A minibinder against a probable 6-oxopurine nucleoside phosphorylase

Target, from Pseudomonadota: MLAIIGGSGLTQLSNLNITRRQVVRTPYGEPSGALTFGTIEGREVVFLARHGYGHTIPPHEVNYRANIWALHAENALDVVSIASVGGIRADLVPGTLALPDQIIDYTHGRDQTFSDQTYRSVTHIDFTYPYSDAMRKRLHRAAATAGVPLVDGGTYAATQGPRLETAAEINRLERDGADMVGMTGMPEAALARELGLSYAAVAVVVNYAAGRGASAAGVRLEEINAVSQAAMARVRKVLDSLLILDAD

Starting binder, 89 residues: MTKEEKFLFFRDLFYRVLVKVYKKEPNADEIFKKAQKVLNYEFENREEFLKYSDEEKLKFFKELGFDLSPFYDWFKEAYEKDLKNGGEF

In silico complex, binder last:
Amino acid sequence: MLAIIGGSGLTQLSNLNITRRQVVRTPYGEPSGALTFGTIEGREVVFLARHGYGHTIPPHEVNYRANIWALHAENALDVVSIASVGGIRADLVPGTLALPDQIIDYTHGRDQTFSDQTYRSVTHIDFTYPYSDAMRKRLHRAAATAGVPLVDGGTYAATQGPRLETAAEINRLERDGADMVGMTGMPEAALARELGLSYAAVAVVVNYAAGRGASAAGVRLEEINAVSQAAMARVRKVLDSLLILDAD
Amino acid sequence: MTKEEKFLFFRDLFYRVLVKVYKKEPNADEIFKKAQKVLNYEFENREEFLKYSDEEKLKFFKELGFDLSPFYDWFKEAYEKDLKNGGEF
């Protein structure tokens, strides 16, 4: 079963025929919201709004462990994460959809693992390639079928938030090899890998990163909403195509 | 908000209250199981529930042991802002 984790600009799926809602408690606490089960094109899907419905949870307070654990416990083994990002690389302009293939983690103070002190075994995961190659290939095929451009690859820099980055921080991220910046890529990807989930992210470029392009004088937060809405329509086309291809 | 948006709003408000108020209770597992039954009943009877005013919906949950009213105004403001700022359909 496919799970979709919605980020900023995607807190509900309007084309989801809802069949049930599940309140889940986990050993790691409660997810961001009730899990919403339903169908798109006759395929079973579970949806979760990462920031909660109403967008009431900032990125550093999301319970990523509870979210990923709950999806795994409900047998959602394939996960597509939708994430808003700022573009650092020049071709990642507002409105662009991208499939990152690498992560640099700059977050701190987040609960990053299911391995804990309560007699759980210590687990060292291989994280050389943090996104599922199989899931990324499915998403590329779905985007091509839907006629939606999708940039292949790029390094996602995960920052703590909730404030946006300084221009100097963006310059550092660029020197480190980052192509885009968001606040929710970690520990979500690593937790998904710990549970053996097939996880990939669709990055939605909603602004130029601080000091870049039209953000040279500052990031215009009010313009992000319009860009995000238009891009989410294309994201929904990709997700519908993904589910139609799987139904075959 | 549309009627469908209001229906989802109350589900989401209810979940937020479960987490903010009830998750640390000694019997939280029983409370969350009860909450699941309330959500199932609400969904199965959604056509009737959609006819309720906001006050009637708050009363419904309160009579079942869940006082949502202290969080209603705050969550409504957040939810409407999210819908306006690029929430989805």
């Amino acid at each position: 079963m496919l799970a979709i984790i919605g980020g900023s600009g995607l807190t509900q799926l309007s084309n989801l025929n809802i069949t049930r809602r599940q309140v889940v408690r986990t050993p790691y606490g409660e997810p961001s919201g009730a899990l919403t089960f339903g169908t798109i094109e006759g395929r079973e899907v579970v949806f979760l709004a990462r920031h909660g419905y109403g967008h009431t949870i900032p990125p550093h307070e999301v319970n990523y462990r509870a979210n990923i654990w709950a999806l795994h416990a409900e047998n959602a083994l394939d996960v597509v994460s939708i994430a808003s990002v700022g573009g650092i690389r020049a071709d990642l302009v507002p409105g662009t959809l991208a499939l990152p293939d690498q992560i640099i983690d700059y977050t701190h103070g987040r609960d990053q693992t299911f391995s804990d002190q309560t007699y759980r075994s210590v687990t060292h995961i291989d994280f050389t390639y943090p996104y599922s190659d199989a899931m990324r290939k499915r998403l590329h095929r779905a985007a091509a079928t839907a006629g939606v451009p999708l940039v292949d690859g790029g390094t996602y820099a995960a920052t703590q938030g909730p404030r946006l980055e300084t221009a100097a921080e963006i310059n550092r991220l660029e020197r480190d090899g980052a192509d885009m910046v968001g606040m929710t890529g970690m520990p979500e990807a690593a937790l998904a890998r710990e549970l053996g989930l097939s996880y990939a992210a669709v990055a939605v470029v909603v602004n130029y990163a601080a000091g870049r392009g039209a953000s040279a004088a500052g990031v215009r937060l009010e313009e992000i909403n319009a860009v995000s809405q238009a891009a989410m329509a294309r994201v929904r086309k990709v997700l519908d195509s993904l589910l139609i291809l799987d139904a075959d | 908000m549309t009627k469908e948006e209001k229906f989802l709003f109350f589900r989401d408000l209810f979940y937020r209250v479960l987490v903010k108020v009830y998750k640390k209770e000694p019997n939280a597992d029983e409370i969350f199981k009860k909450a699941q039954k309330v959500l199932n009943y609400e969904f199965e009877n959604r056509e009737e529930f959609l006819k309720y005013s906001d006050e009637e919906k708050l009363k419904f949950f309160k009579e079942l042991g869940f006082d949502l009213s202290p969080f209603y105004d705050w969550f409504k403001e957040a939810y409407e802002k999210d819908l306006k700022n690029g929430g989805e359909f």

The site has two main parts. The binder's first and second helices lie over the target's Ile18 to Ala34, a stretch of strand and loop that includes Arg21, Val23 and Arg25. Its fourth helix meets the target's Tyr53 to Thr56 loop and reaches toward Thr11, Gln12 and Asn225. None of these binders has been made or assayed, so every structure and binding effect is a prediction. Each variant is built from and compared with the template, meaning the best design so far.

The first variant swaps aspartate 12 to serine in the binder's first helix, and it scores below the template. Both side chains rest against target Tyr53, but binder Arg11 loses a hydrogen bond to target Thr36 and binder Phe43 leaves target Arg21. The cost may lie in these indirect shifts.

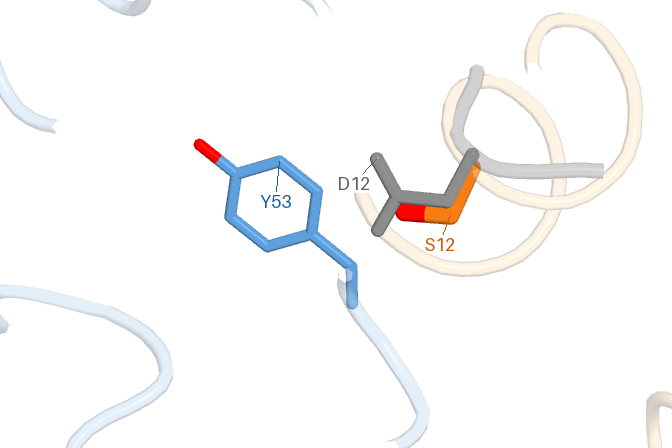
Aspartate 12 to serine beside target Tyr53, with the old side chain gray, the new one orange and target residues blue. Only one of the repeated predictions is pictured each time, with dashes for its possible hydrogen bonds; a bond that most other predictions lack is treated as absent in the text.

Swapping phenylalanine 7 to methionine and aspartate 12 to glutamate, both in the first helix, leaves the prediction about level. The longer Glu12 hydrogen-bonds to the backbone of target Tyr53, while Met7 gives up the ring's contact with target Arg21. Gains and losses may cancel, and the template stays.

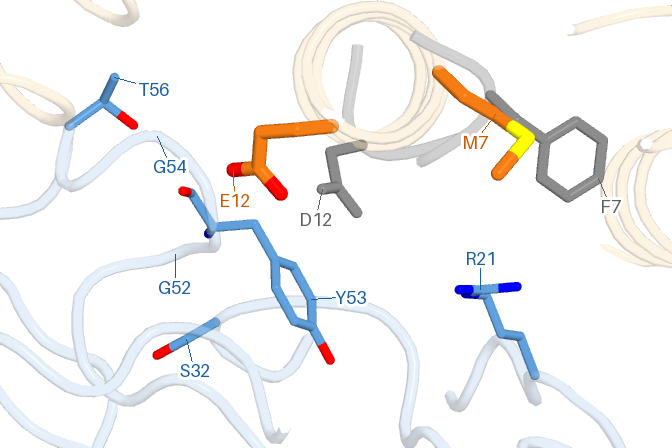
Aspartate 12 to glutamate and phenylalanine 7 to methionine, with target Arg21 and Tyr53.

Arginine 16 to glutamate, paired with serine 69 to glutamate, is computed to be favorable. In the first helix, Arg16 lay against target Ile57, whereas Glu16 hydrogen-bonds to target Thr56, whose hydroxyl suits a carboxylate. Binder Asp12 also gains a salt bridge with target Arg21. Position 69, in the fourth helix, has no lasting target contact, so Glu16 is the likelier contributor, though neither swap is tried alone. Both enter the template.

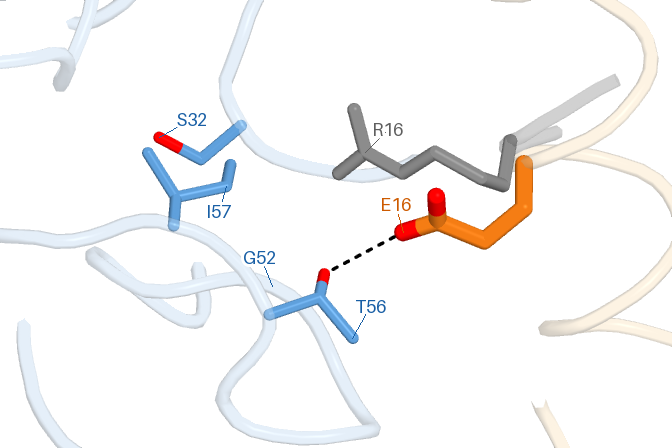
Arginine 16 to glutamate, near target Thr56 and Ile57.

A variant with arginine 11 to isoleucine and glutamate 88 to glycine scores far below the template and yields no reliable complex. Arg11, in the first helix, sat against the like-charged target Arg21, and Glu88 in the tail only grazed the target near Ser8. Those contacts do not explain so large a drop.

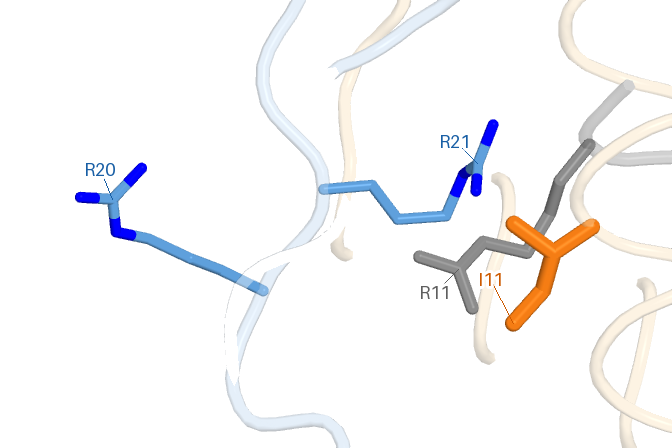
Arginine 11 to isoleucine, with target Arg20 and Arg21.

On its own, phenylalanine 32 to tyrosine is computed to be strongly unfavorable, leaving the binder's placement uncertain. This second-helix ring nestles against target Val23, Arg25 and Glu30. Tyrosine adds only a hydroxyl, which suggests that the spot lacks either room or a hydrogen-bond partner for it.

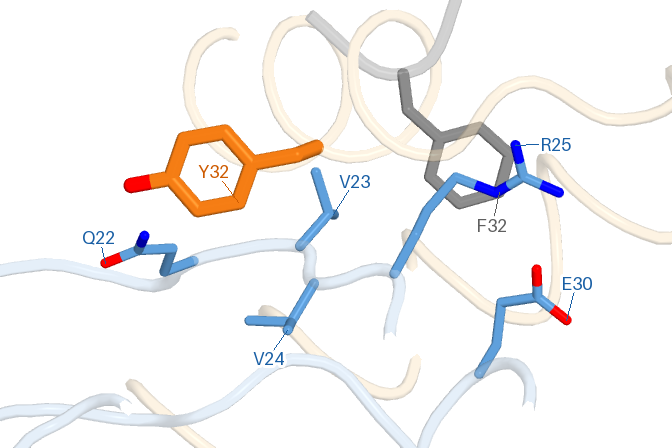
Phenylalanine 32 to tyrosine, overlaid on the template's pose, with target Val23, Arg25 and Glu30.

Aspartate 12 to threonine, glutamine 36 to tyrosine and phenylalanine 75 to histidine together score far below the template, with no dependable binding mode. The swaps remove the Asp12 salt bridge, the second-helix amide that bonds to the backbone of target Arg21 and Val23, and a nonpolar fourth-helix ring on target Gly54 and Thr56. Tyrosine cannot easily copy an amide's paired hydrogen bonds, but any of the three could be responsible.

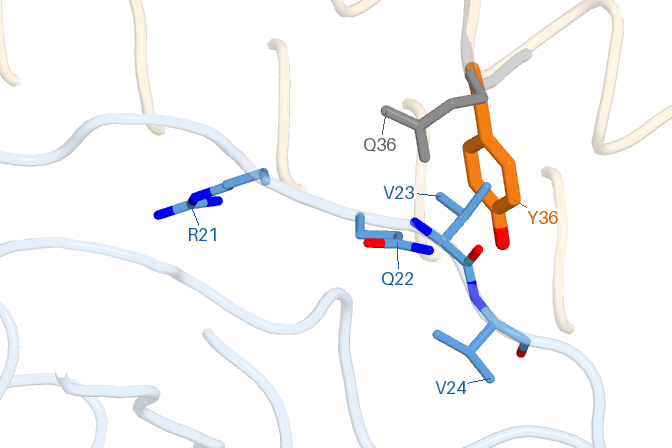
Glutamine 36 to tyrosine, overlaid on the template's pose, with target Arg21 to Val24.

The next variant takes lysine 23 to serine, phenylalanine 75 to tyrosine and glutamate 88 to isoleucine, and scores above the template. Ser23, in the loop after the first helix, loses lysine's salt bridge with target Glu30 but keeps the backbone hydrogen bond to target Arg25. Tyr75 retains the ring contacts and adds a hydrogen bond to the backbone of target Gly54.

In the tail, Ile88 settles among target Ser8, Gly9, Ile224 and Ser228, a patch with no charged side chain to attract glutamate. Binder Gly86 also pairs backbone to backbone with target Gly9. The credit cannot be divided, and all three swaps are kept.

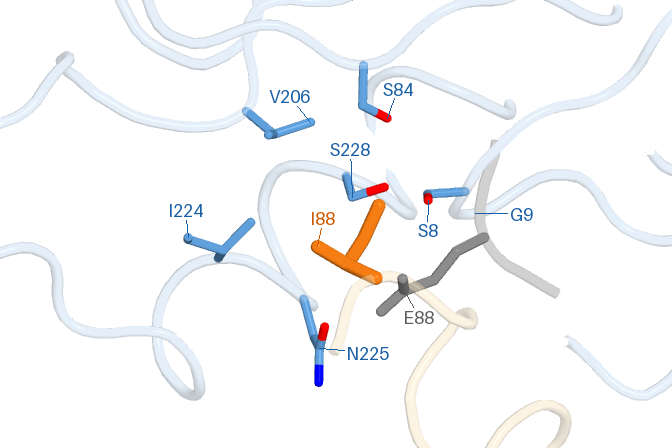
Glutamate 88 to isoleucine, with the old binder overlaid on the new pose, near target Ser8, Gly9, Ile224 and Ser228.

Arginine 11 to alanine is computed to be favorable and joins the template. Alanine makes no lasting target contact, so the benefit probably comes from removing a positive charge beside target Arg21. Nearby, binder Leu8 now reaches target Ile18. The earlier isoleucine also removed that charge, but it is branched, suits a helix less well and came with a second swap.

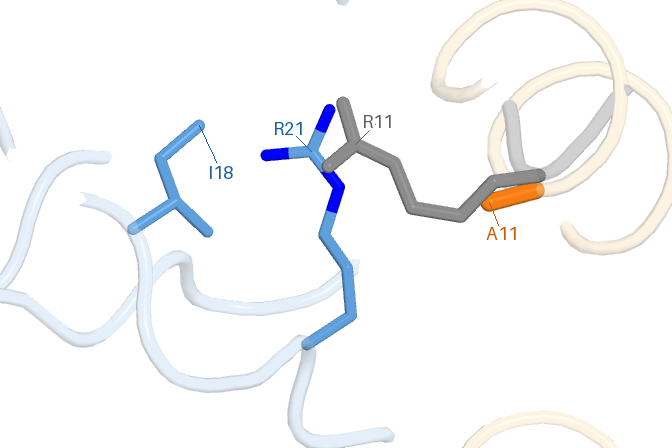
Arginine 11 to alanine, with target Ile18 and Arg21.

Changing tyrosine 75 to phenylalanine and glycine 86 to tryptophan gives a variant that scores below the template. Phe75 cannot hydrogen-bond to target Gly54. Trp86 spreads over target Gly9, Asn225 and Gln229 and gains a backbone bond to Asn225, but loses the pairing with Gly9. The added surface apparently does not make up for the lost bonds.

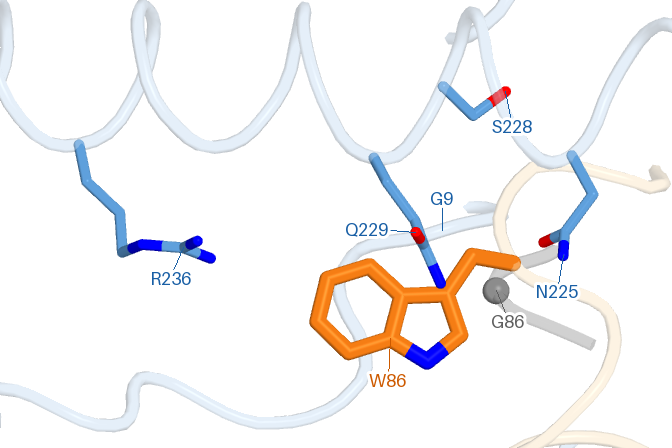
Glycine 86 to tryptophan, with target Gly9, Asn225 and Gln229.

With aspartate 12 to serine and glutamate 42 to tyrosine, the design scores above the template, and both swaps carry forward. Ser12 trades the salt bridge to target Arg21 for a hydrogen bond and leaves target Tyr53, while binder Gly87 gains a backbone pairing with target Gly9. Position 42, in the second helix, makes no lasting target contact. Serine 12 was unfavorable in the starting design, so either the changed surroundings matter or Tyr42 helps indirectly.

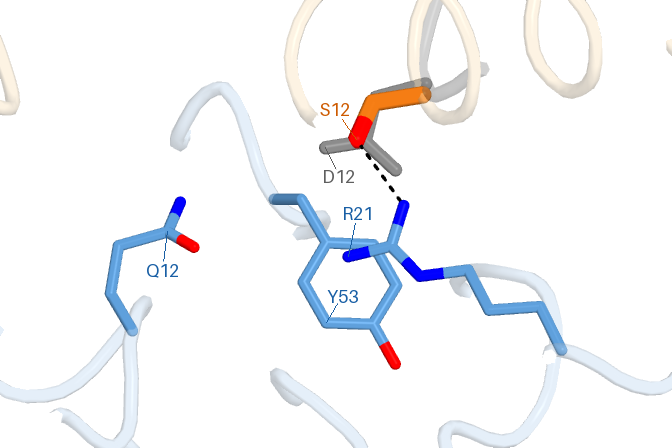
Aspartate 12 to serine, with target Gln12, Arg21 and Tyr53.

Valine 19 to arginine, in the first helix, is computed to be unfavorable. Arginine keeps valine's contact with target Glu30 and reaches target Ile57, yet forms no salt bridge. It may be paying to confine a long, charged side chain where a compact one suffices.

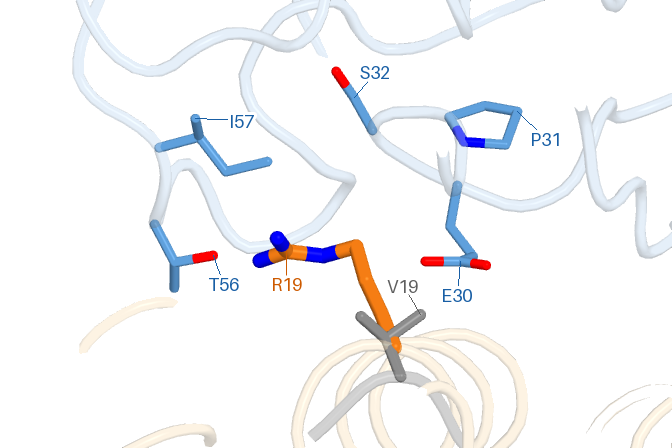
Valine 19 to arginine, with target Glu30 and Ile57.

Serine 12 to aspartate, serine 23 to glycine and asparagine 40 to aspartate put the variant far below the template, and its docking is unreliable. Ser12 bonded to target Arg21, which Asn40 in the second helix only brushed. Earlier templates tolerated Asp12, so one possibility is that glycine loosens the loop holding target Arg25, but no swap is isolated.

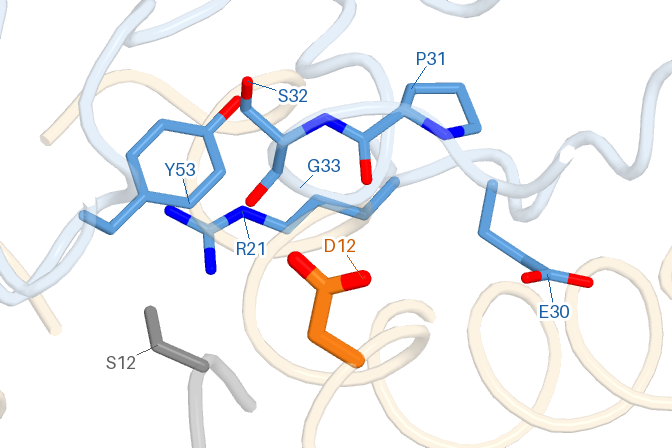
Serine 12 to aspartate, overlaid on the template's pose, with target Arg21 and Tyr53.

The combination of alanine 28 to glutamate, alanine 78 to lysine and aspartate 82 to glutamate is computed to be strongly unfavorable. Glu28 in the second helix gains a salt bridge with target Arg25, and Lys78 in the fourth leans on target Thr56. However, the longer Glu82 keeps only the Thr11 hydrogen bond of the two that aspartate made with target Thr11 and His55. Binder Ser12 and Ser23 also lose their bonds, so the larger side chains may disturb the overall fit.

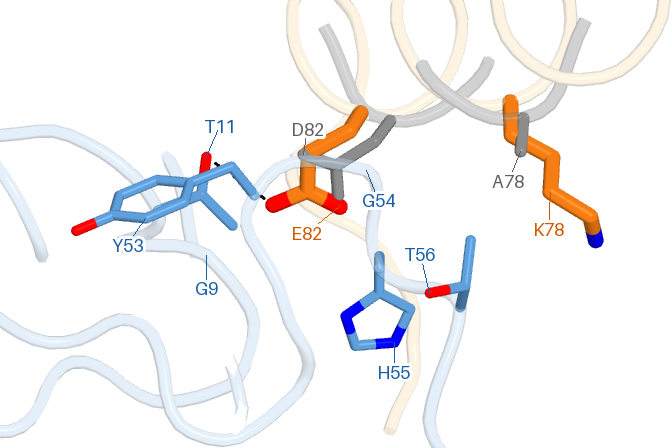
Aspartate 82 to glutamate and alanine 78 to lysine, with target Thr11, His55 and Thr56.

Alanine 11 to leucine with serine 23 to phenylalanine scores below the template. Leu11 fills in against target Arg21, and Phe23 covers target Val23, Arg25 and Glu30 without serine's backbone bond. Binder Phe43 loses Arg21 and binder Phe32 loses Glu30, so the new bulk seems to displace existing contacts.

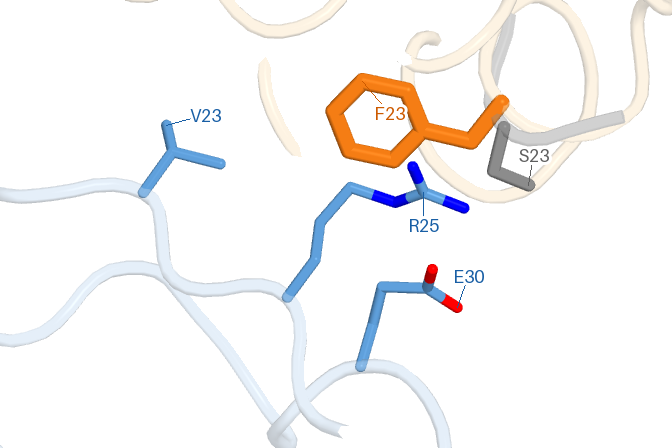
Serine 23 to phenylalanine, with target Val23, Arg25 and Glu30.

Another variant, carrying valine 19 to tyrosine, phenylalanine 32 to histidine and tyrosine 79 to leucine, scores far below the template. Tyr19 adds no new partner, and the smaller, more polar His32 loses target Glu30. In the fourth helix, Leu79 cannot hydrogen-bond to target Gln12 and hardly reaches target Tyr53 and Gly54. Weakening two aromatic contacts at once is a plausible cause.

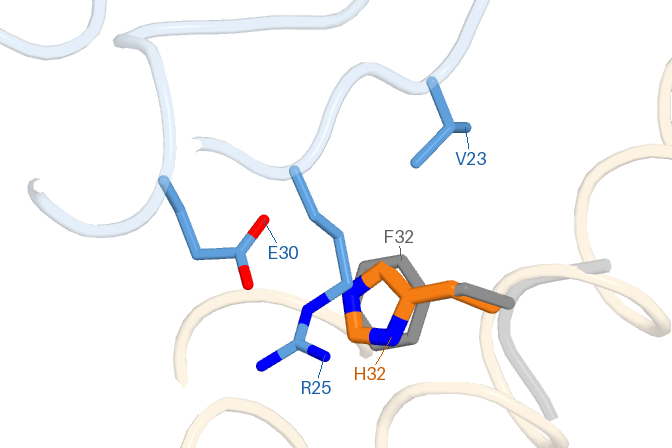
Phenylalanine 32 to histidine, with target Val23, Arg25 and Glu30.

Leucine 83 to glutamine makes no clear computed difference and is not adopted. Both side chains only skim target Gln12 from the fourth helix, which fits a tolerant edge position. New backbone bonds from binder Lys84 and Gly86 to target Asn225 bring no evident gain.

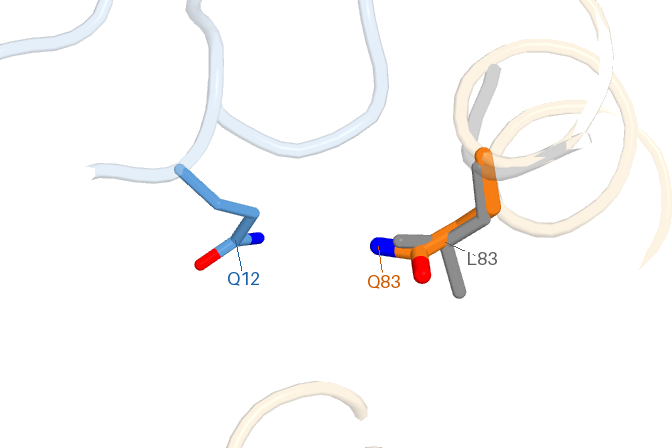
Leucine 83 to glutamine, beside target Gln12.

Tryptophan 74 to leucine and isoleucine 88 to proline score roughly even with the template, which stands. Fourth-helix Leu74 and binder Glu16 both lose target Thr56. Pro88 stays against target Ile224 and adds a backbone bond to target Ser8, perhaps compensating.

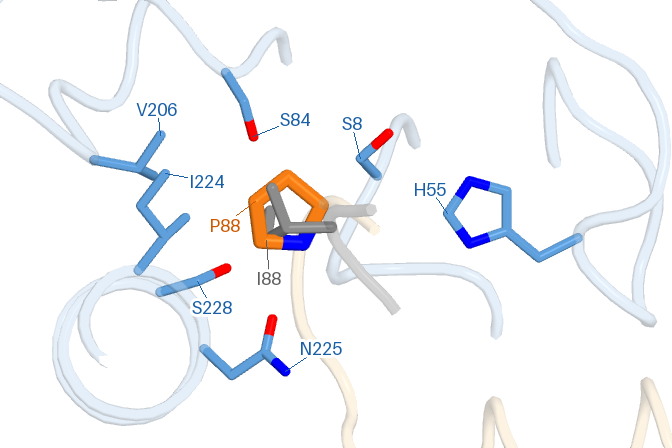
Isoleucine 88 to proline, with target Ser8, Ile224 and Asn225.

Swapping tyrosine 15 to phenylalanine and leucine 39 to aspartate is computed to be unfavorable. The first-helix ring still lies on target Val23, Pro31, Gly33 and Ala34, but has no hydroxyl for the Pro31 backbone. Asp39 in the second helix forms a salt bridge with target Arg21, while binder Ser12 and Glu16 lose their hydrogen bonds. The new charge pair apparently cannot offset these losses.

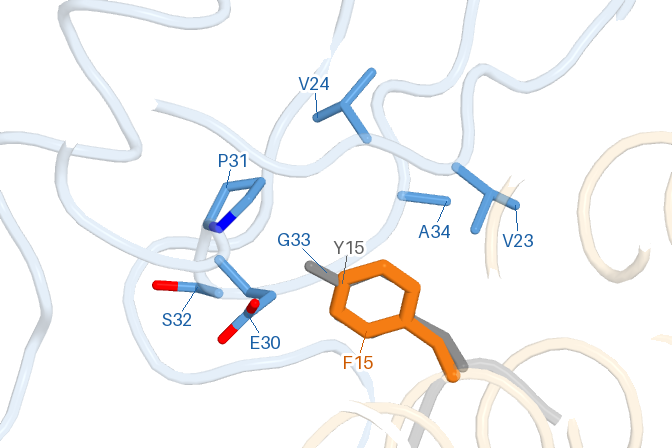
Tyrosine 15 to phenylalanine, with target Val23, Pro31, Gly33 and Ala34.

The best design overall scores far above the start and has a confidently predicted interface. It carries Ala11, Ser12, Glu16, Ser23, Tyr42, Glu69, Tyr75 and Ile88.

Final binder: MTKEEKFLFFASLFYEVLVKVYSKEPNADEIFKKAQKVLNYYFENREEFLKYSDEEKLKFFKELGFDLEPFYDWYKEAYEKDLKNGGIF

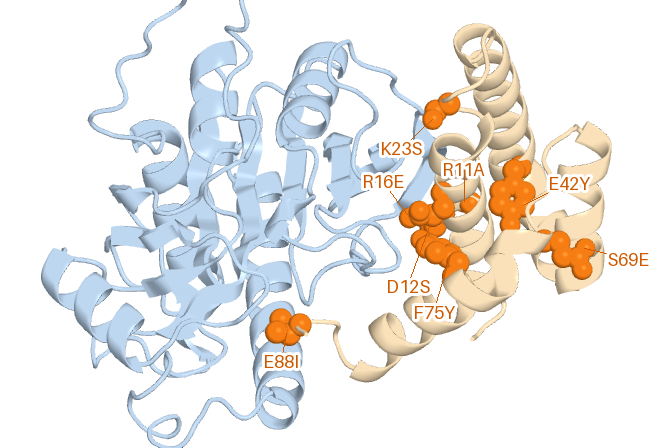
The final complex, with the target pale blue, the binder pale orange and side chains that differ from the start as orange spheres.

Against this target, the predictions favor a plain phenylalanine at binder position 32 and tyrosines at 15, 75 and 79, whose hydroxyls reach target Pro31, Gly54 and Gln12. The best design also uses binder Gln36 to hold the target's strand backbone, Glu16 for target Thr56, Asp29 for target Arg25, and Asp82 for target Thr11 and His55. Its tail pairs Gly86 and Gly87 with target Gly9 and sets nonpolar Ile88 and Phe89 against target Ile224. Many of these preferences rest on combined swaps or on contacts alone.

The predictions also favor small, uncharged side chains at binder positions 11, 19 and 23. They argue against positive charge beside target Arg21, a hydroxyl on the ring at 32, and added bulk or salt bridges that come at the expense of existing hydrogen bonds.